# Shaping a nanobody against Corynebacterium JetD

The target is the Wadjet protein JetD C-terminal domain-containing protein from Corynebacterium.

Target sequence: MPPSHRWLASKVVLYWEDLDSYGLYILDTVRKYLPHTRSVLMDIDTARDHDALAVEEPNPSRFTPARLTSGEADALDYLRSHSAGGCLRIEQERIVFDYAVERLRGV

Starting nanobody, numbered sequentially: QVQLQESGGGLVQAGGSLRLSCAASGSDFSDAAMGWYRQAPGKQREFVAISVFFIEIFAGSVKGRFTISRDNAKNTVYLQMNSLEPEDTAVYYCNVHDGGRDYWGQGTQVTVSA

All structures here are computed, and all effects on binding are estimates that no experiment has tested.

## The binder loops facing target Tyr22 and Tyr25

Q: Consider swapping the binder's Ile50 to Tyr and Phe53 to Tyr in CDR2, and Asp98 to Asn in CDR3. Does this raise, lower, or preserve predicted binding?

A: Lowers it. Originally, Ile50 rests against target Tyr33, Phe53 against target Tyr25 and Ile26, and Asp98 grazes Tyr25. The mutant cannot be placed reliably, so its contacts offer no explanation. The starting nanobody remains the working design.

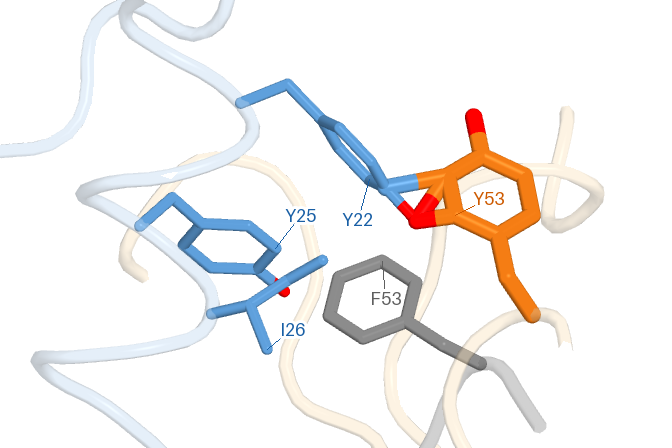
Binder Phe53 to Tyr, with the old side chain gray, the new one orange, and target Tyr22, Tyr25 and Ile26 blue. Each close-up shows one of several predicted models, with close polar atoms joined by dashes; the text counts only contacts that most of the models share.

Q: What's the predicted verdict on Asp31 to Glu in CDR1 with Phe53 to Leu?

A: Unfavorable: weaker modeled binding. Asp31 lies against target Tyr22 and hydrogen-bonds to it. A longer glutamate might misalign that bond, and leucine might cover target Tyr25 and Ile26 less well, but the mutant's position is uncertain.

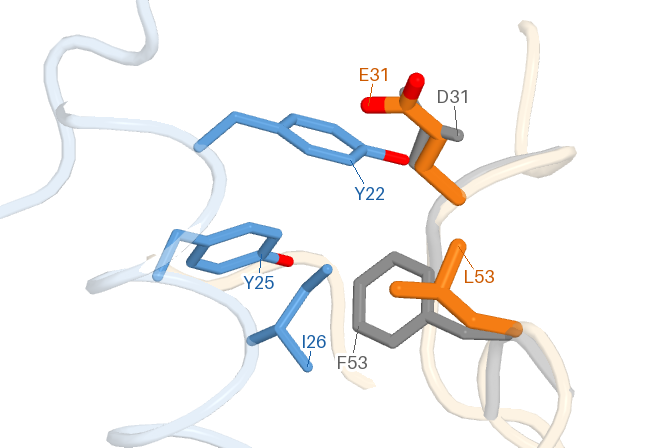
Binder Phe53 to Leu and Asp31 to Glu, overlaid on the earlier pose, with target Tyr22, Tyr25 and Ile26.

Q: Up, down, or flat: predicted binding after Ala33 to Gly in CDR1, with Val52 to Ile and Phe53 to Gly in CDR2?

A: Up, and this mutant becomes the working design. Where Val52 only brushes target Thr29, Ile52 nestles against Tyr25, Ile26 and Thr29. The glycines give up Ala33's packing with target Tyr33 and Phe53's with Tyr25 and Ile26.

The binder shifts. Its framework Tyr37 now hydrogen-bonds to target Tyr33, Ile55 reaches target Tyr15, Asp31 bonds to target Tyr22 through its backbone instead, and His97 stops packing against target Lys32. Removing bulk may let CDR2 settle against the target helix, though no swap can be credited alone.

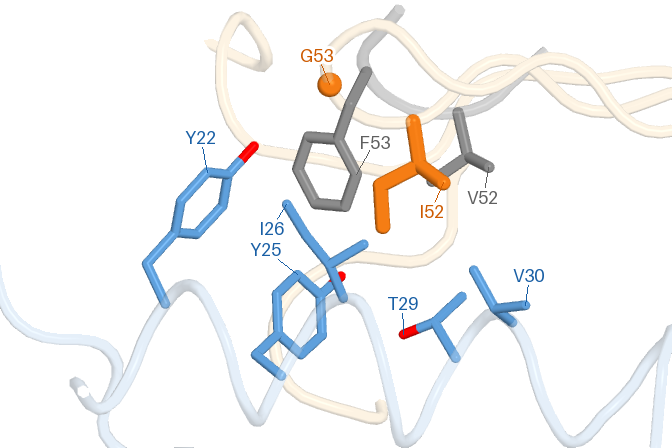
Binder Val52 to Ile and Phe53 to Gly, with target Tyr22, Tyr25, Ile26 and Thr29.

Q: Should I expect Gly53 to Leu, with Asn95 to Gly in CDR3, to leave binding intact or change it?

A: Expect a change, much for the worse. Gly53 skims target Tyr22 and Asn95 skims target Tyr33, while the mutant finds no dependable fit. Leucine may crowd the shifted interface, or glycine may loosen the base of CDR3.

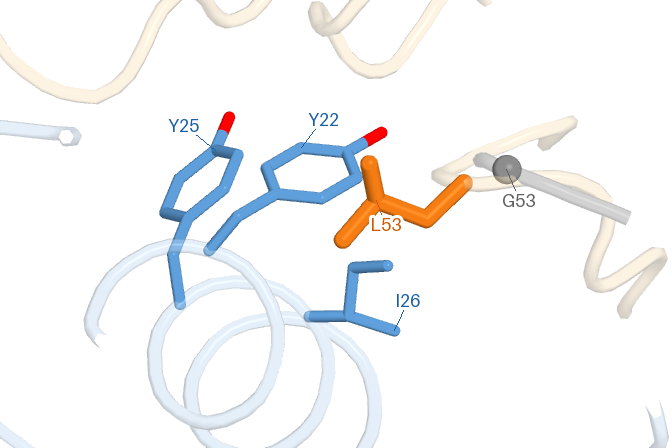
Binder Gly53 to Leu, overlaid on the earlier pose, with target Tyr22, Tyr25 and Ile26.

Q: What verdict would you give Asp31 to Phe and Ala32 to Met, both in CDR1?

A: Favorable; predicted binding goes up, and both swaps carry forward. Phe31 still lies against target Tyr22, without Asp31's backbone hydrogen bond. Met32, like alanine, hardly meets target Tyr25, but the neighboring Gly33 gains a backbone hydrogen bond to it. Either that bond or ring-to-ring packing could contribute.

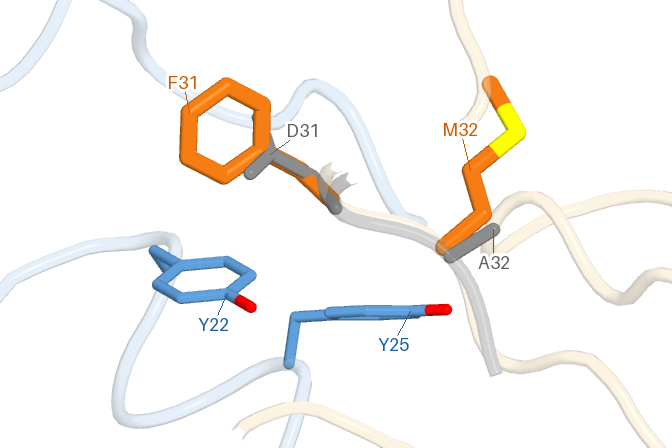
Binder Asp31 to Phe and Ala32 to Met, with target Tyr22 and Tyr25.

## CDR2, CDR3 and the target helix

Q: Does the mutant with Ile50 to Gln, plus Asp102 to Asn in CDR3, show enhanced predicted affinity over the working design?

A: No, greatly diminished. Gln50 keeps the packing against target Tyr33 and adds a hydrogen bond, and binder His97 gains a bond to target Tyr25. Asn102 loses only a faint touch on target Lys32. These contacts do not explain the drop; burying a polar amide or removing a negative charge near the lysine may be costly.

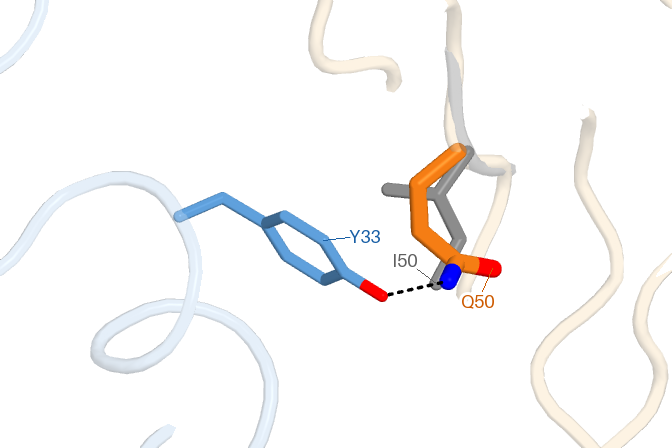
Binder Ile50 to Gln beside target Tyr33, with the old binder overlaid on the new pose.

Q: Consider Ile55 to Leu in CDR2 with Gly99 to Arg in CDR3. Does this raise, lower, or preserve predicted binding?

A: Lowers it sharply. Ile55 fits against target Tyr15 and Val30, and Gly99 grazes target Tyr25, Phe63 and Thr64. The mutant has no trustworthy placement, perhaps because leucine branches differently or arginine needs too much room.

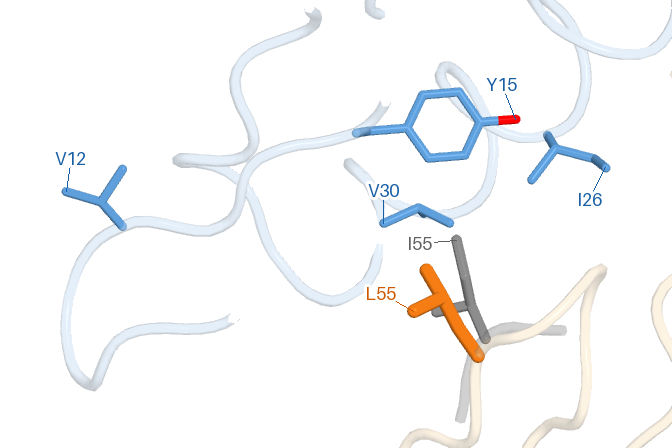
Binder Ile55 to Leu, with target Val12, Tyr15, Ile26 and Val30.

Q: What's the predicted verdict on Ile55 to Val and Ile57 to Val, both in CDR2?

A: Unfavorable: weaker modeled binding. Val55 keeps target Val30 but loses Tyr15, while Val57 keeps target Tyr33 and Leu34 but loses Val30. Valine is one carbon shorter, which suggests that this hydrophobic patch rewards isoleucine's reach.

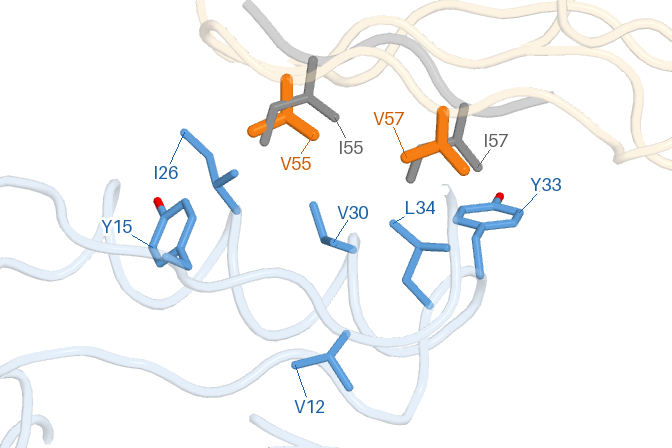
Binder Ile55 to Val and Ile57 to Val, with target Tyr15, Val30, Tyr33 and Leu34.

Q: Up, down, or flat: predicted binding after Ile52 to Leu and Asp98 to Phe?

A: Far down. Ile52 sits against target Tyr25, Ile26 and Thr29, while Asp98 only brushes Tyr25. With no reliable model of the new contacts, altered branching at 52 and a bulky replacement for the acid at 98 are both possible causes.

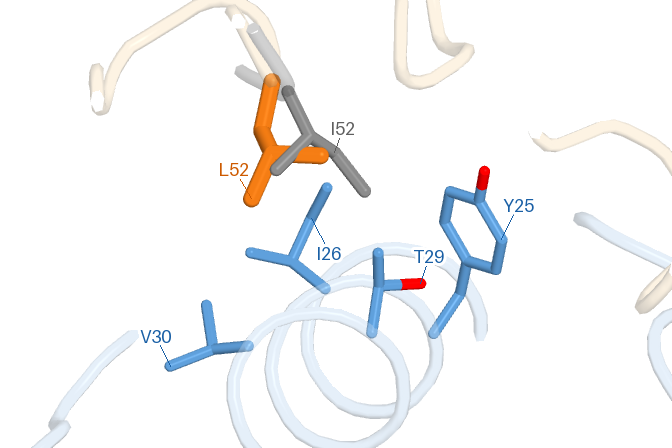
Binder Ile52 to Leu, with target Tyr25, Ile26, Thr29 and Val30.

Q: Should I expect Met32 to Arg, with His97 to Thr and Asp98 to Tyr in CDR3, to leave binding intact or change it?

A: Expect a large change for the worse. The original residues all border target Tyr25, with His97 making a backbone hydrogen bond to it. Where the mutant sits is unclear, so the cause stays open.

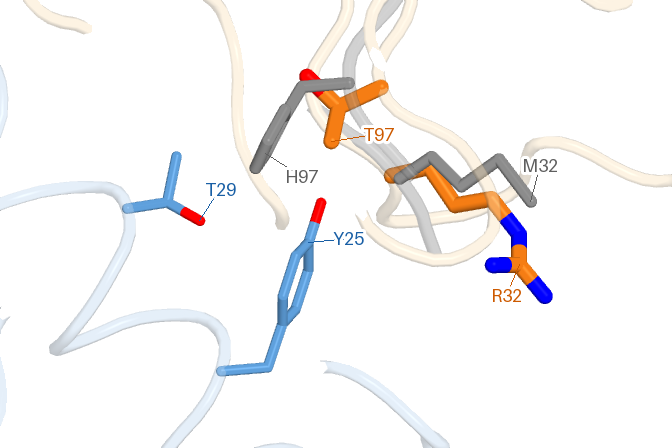
Binder Met32 to Arg and His97 to Thr, overlaid on the earlier pose, with target Tyr25 and Thr29.

Q: What verdict would you give His97 to Phe with Asp98 to Leu?

A: Very unfavorable; predicted binding falls steeply. Phe97 keeps the backbone bond to target Tyr25 and adds packing against Thr29, while Leu98 stays peripheral. But the binder moves: Gly33 loses its bond to target Tyr25, and Ile52 trades that tyrosine for target Val30. The greasier CDR3 may disturb the fit around Tyr25.

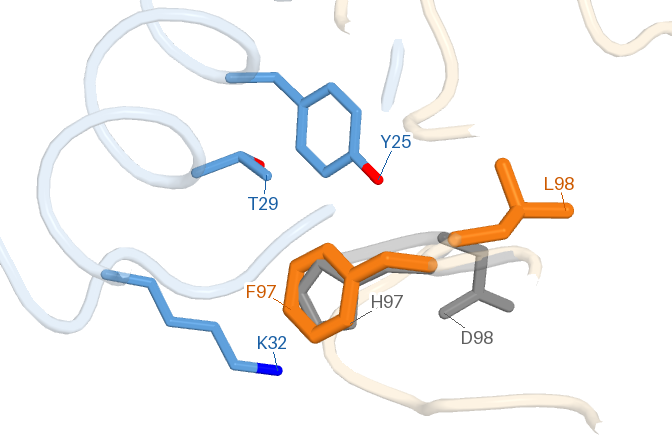
Binder His97 to Phe and Asp98 to Leu near target Tyr25, Thr29 and Lys32, with the old binder overlaid on the new pose.

Q: Does the mutant with Ile50 to Trp and Ile57 to Val show enhanced predicted affinity?

A: No, greatly diminished. Both isoleucines lean on target Tyr33, and Ile57 also meets Val30 and Leu34. No convincing arrangement emerges for the mutant. Tryptophan may be too large, and valine may again fall short.

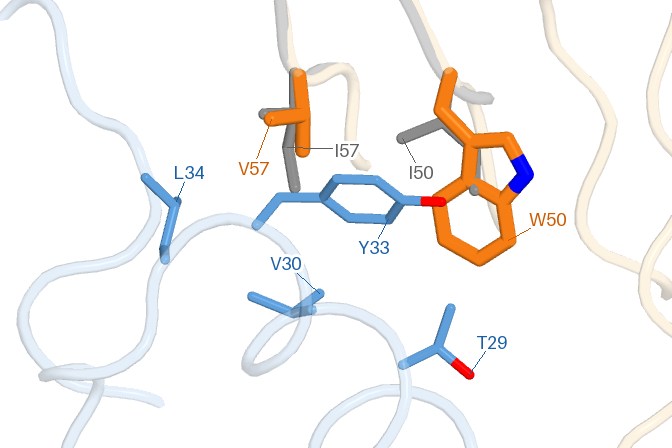
Binder Ile57 to Val and Ile50 to Trp, overlaid on the earlier pose, with target Val30, Tyr33 and Leu34.

Q: Consider Ile57 to Phe with Asp102 to Trp. Does this raise, lower, or preserve predicted binding?

A: Lowers it greatly, and the mutant's placement is unresolved. A rigid ring may not fit Ile57's space against target Val30, Tyr33 and Leu34. Tryptophan also removes the negative charge that lightly touches target Lys32.

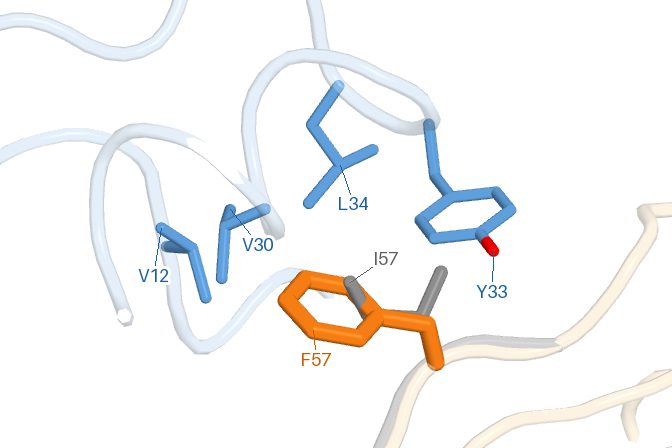
Binder Ile57 to Phe, overlaid on the earlier pose, with target Val30, Tyr33 and Leu34.

## Target Tyr22, Tyr25 and the neighboring loops

Q: What's the predicted verdict on Gly53 to Lys, Ile57 to Asn and Gly99 to His?

A: Unfavorable: much weaker modeled binding, despite new contacts where the glycines hardly touch. Lys53 forms a salt bridge with target Glu17 and leans on Ile26. His99 meets target Tyr22, Tyr25 and Phe63, and hydrogen-bonds to Tyr25 and Ser61. Asn57 bonds to the backbone of target Tyr33 but retains packing only with Leu34.

Meanwhile the binder shifts, losing the Gly33 and Tyr37 hydrogen bonds and Ile52's hold on target Tyr25. The additions apparently fail to repay these losses.

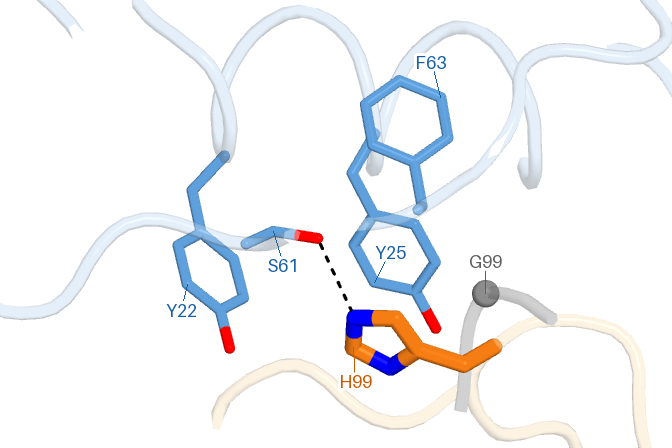
Binder Gly99 to His, with target Tyr22, Tyr25, Ser61 and Phe63.

Q: Up, down, or flat: predicted binding after Phe31 to Tyr, Ile55 to Tyr and Gly99 to Phe?

A: Far down. Tyr31 stays against target Tyr22, Tyr55 keeps target Tyr15 but exchanges Val30 for Val12, and Phe99 reaches target Tyr22 and Ser61. The binder moves, and Gly33's bond to target Tyr25 disappears. The added bulk may push it out of a better fit.

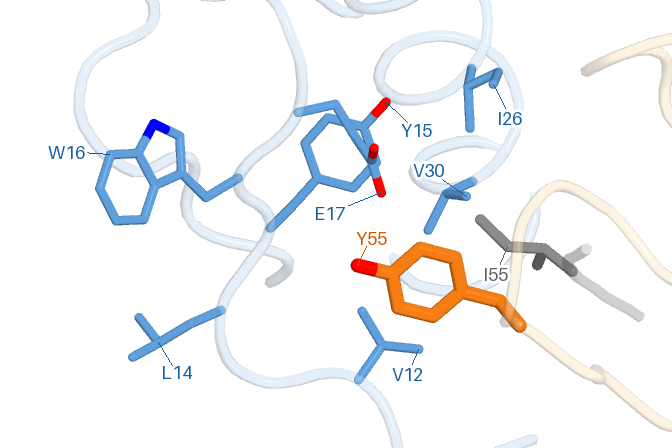
Binder Ile55 to Tyr, with target Val12, Tyr15 and Val30.

Q: Should I expect Phe31 to Asp with Ile52 to Val to leave binding intact or change it?

A: Expect it to stay about intact; the working design is unchanged. Asp31 still rests on target Tyr22, and Val52 covers target Tyr25, Ile26 and Thr29 as isoleucine does. This suggests that the packing at 52 owes more to the earlier shift than to isoleucine's extra carbon.

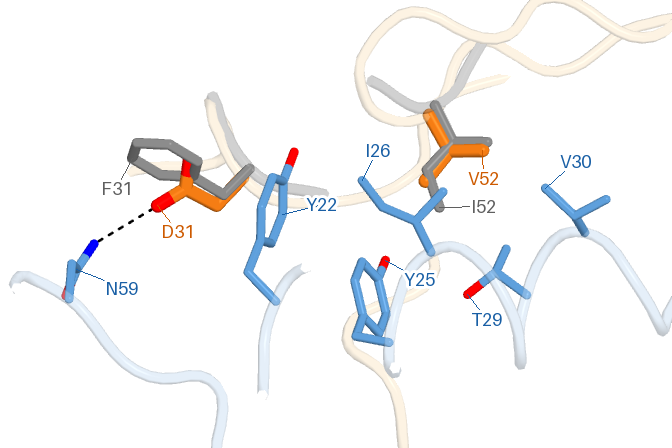
Binder Ile52 to Val and Phe31 to Asp, with target Tyr22, Tyr25, Ile26 and Thr29.

Q: What verdict would you give Met32 to Ala with His97 to Asn?

A: Favorable; predicted binding goes up, and both swaps are kept. Asn97 preserves the backbone hydrogen bond to target Tyr25 and adds a side-chain bond. Ala32, like methionine, merely grazes that tyrosine, and Gly33's bond to it is lost. The compact amide plausibly suits this site, though its effect is not isolated.

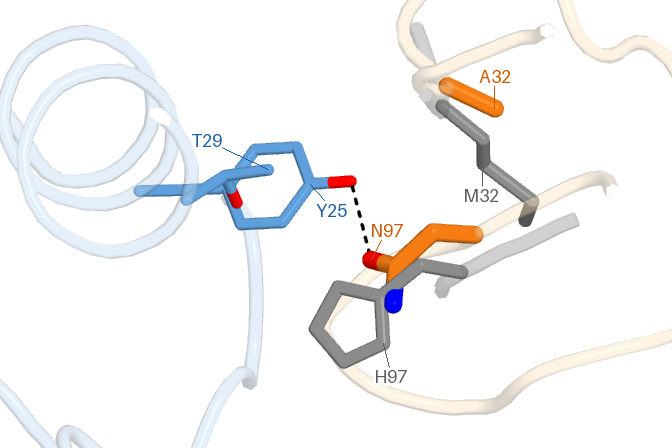
Binder His97 to Asn and Met32 to Ala, with target Tyr25 and Thr29.

## The whole interface

This last mutant is the best design overall, with a confidently modeled interface and far better predicted binding than the start. It carries Asp31 to Phe, Ala33 to Gly, Val52 to Ile, Phe53 to Gly and His97 to Asn.

Final sequence: QVQLQESGGGLVQAGGSLRLSCAASGSDFSFAGMGWYRQAPGKQREFVAISIGFIEIFAGSVKGRFTISRDNAKNTVYLQMNSLEPEDTAVYYCNVNDGGRDYWGQGTQVTVSA

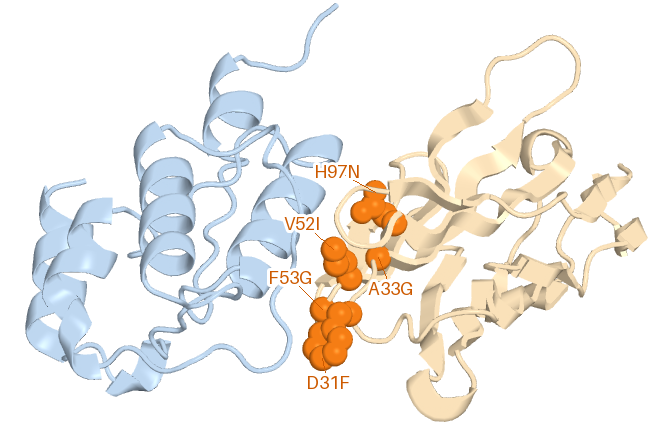
The final complex, with the target pale blue, the binder pale orange, and side chains that differ from the start as orange spheres.

The predictions favor branched, medium-sized hydrophobic side chains in CDR2. Ile50 meets target Tyr33, Ile55 meets target Tyr15 and Val30, and Ile57 spans target Val30, Tyr33 and Leu34. Isoleucine or valine at 52 covers target Tyr25, Ile26 and Thr29. From the framework, Phe47 rests against target Tyr33 and Tyr37 hydrogen-bonds to it.

Around this core, the favored binder has glycines at 33, 53 and 99, a small polar Asn97 bonding to target Tyr25, and aspartates at 98 and 102. Phe31 lies against target Tyr22 and Asn59, although aspartate also appears tolerated there.

Since the swaps come in groups, the cautions are inferences: avoid shortening, enlarging or making polar the isoleucines at 50, 55 and 57, and avoid bulk at 53, 98 and 99. The predictions favor preserving the fit along the target helix over adding contacts that displace it.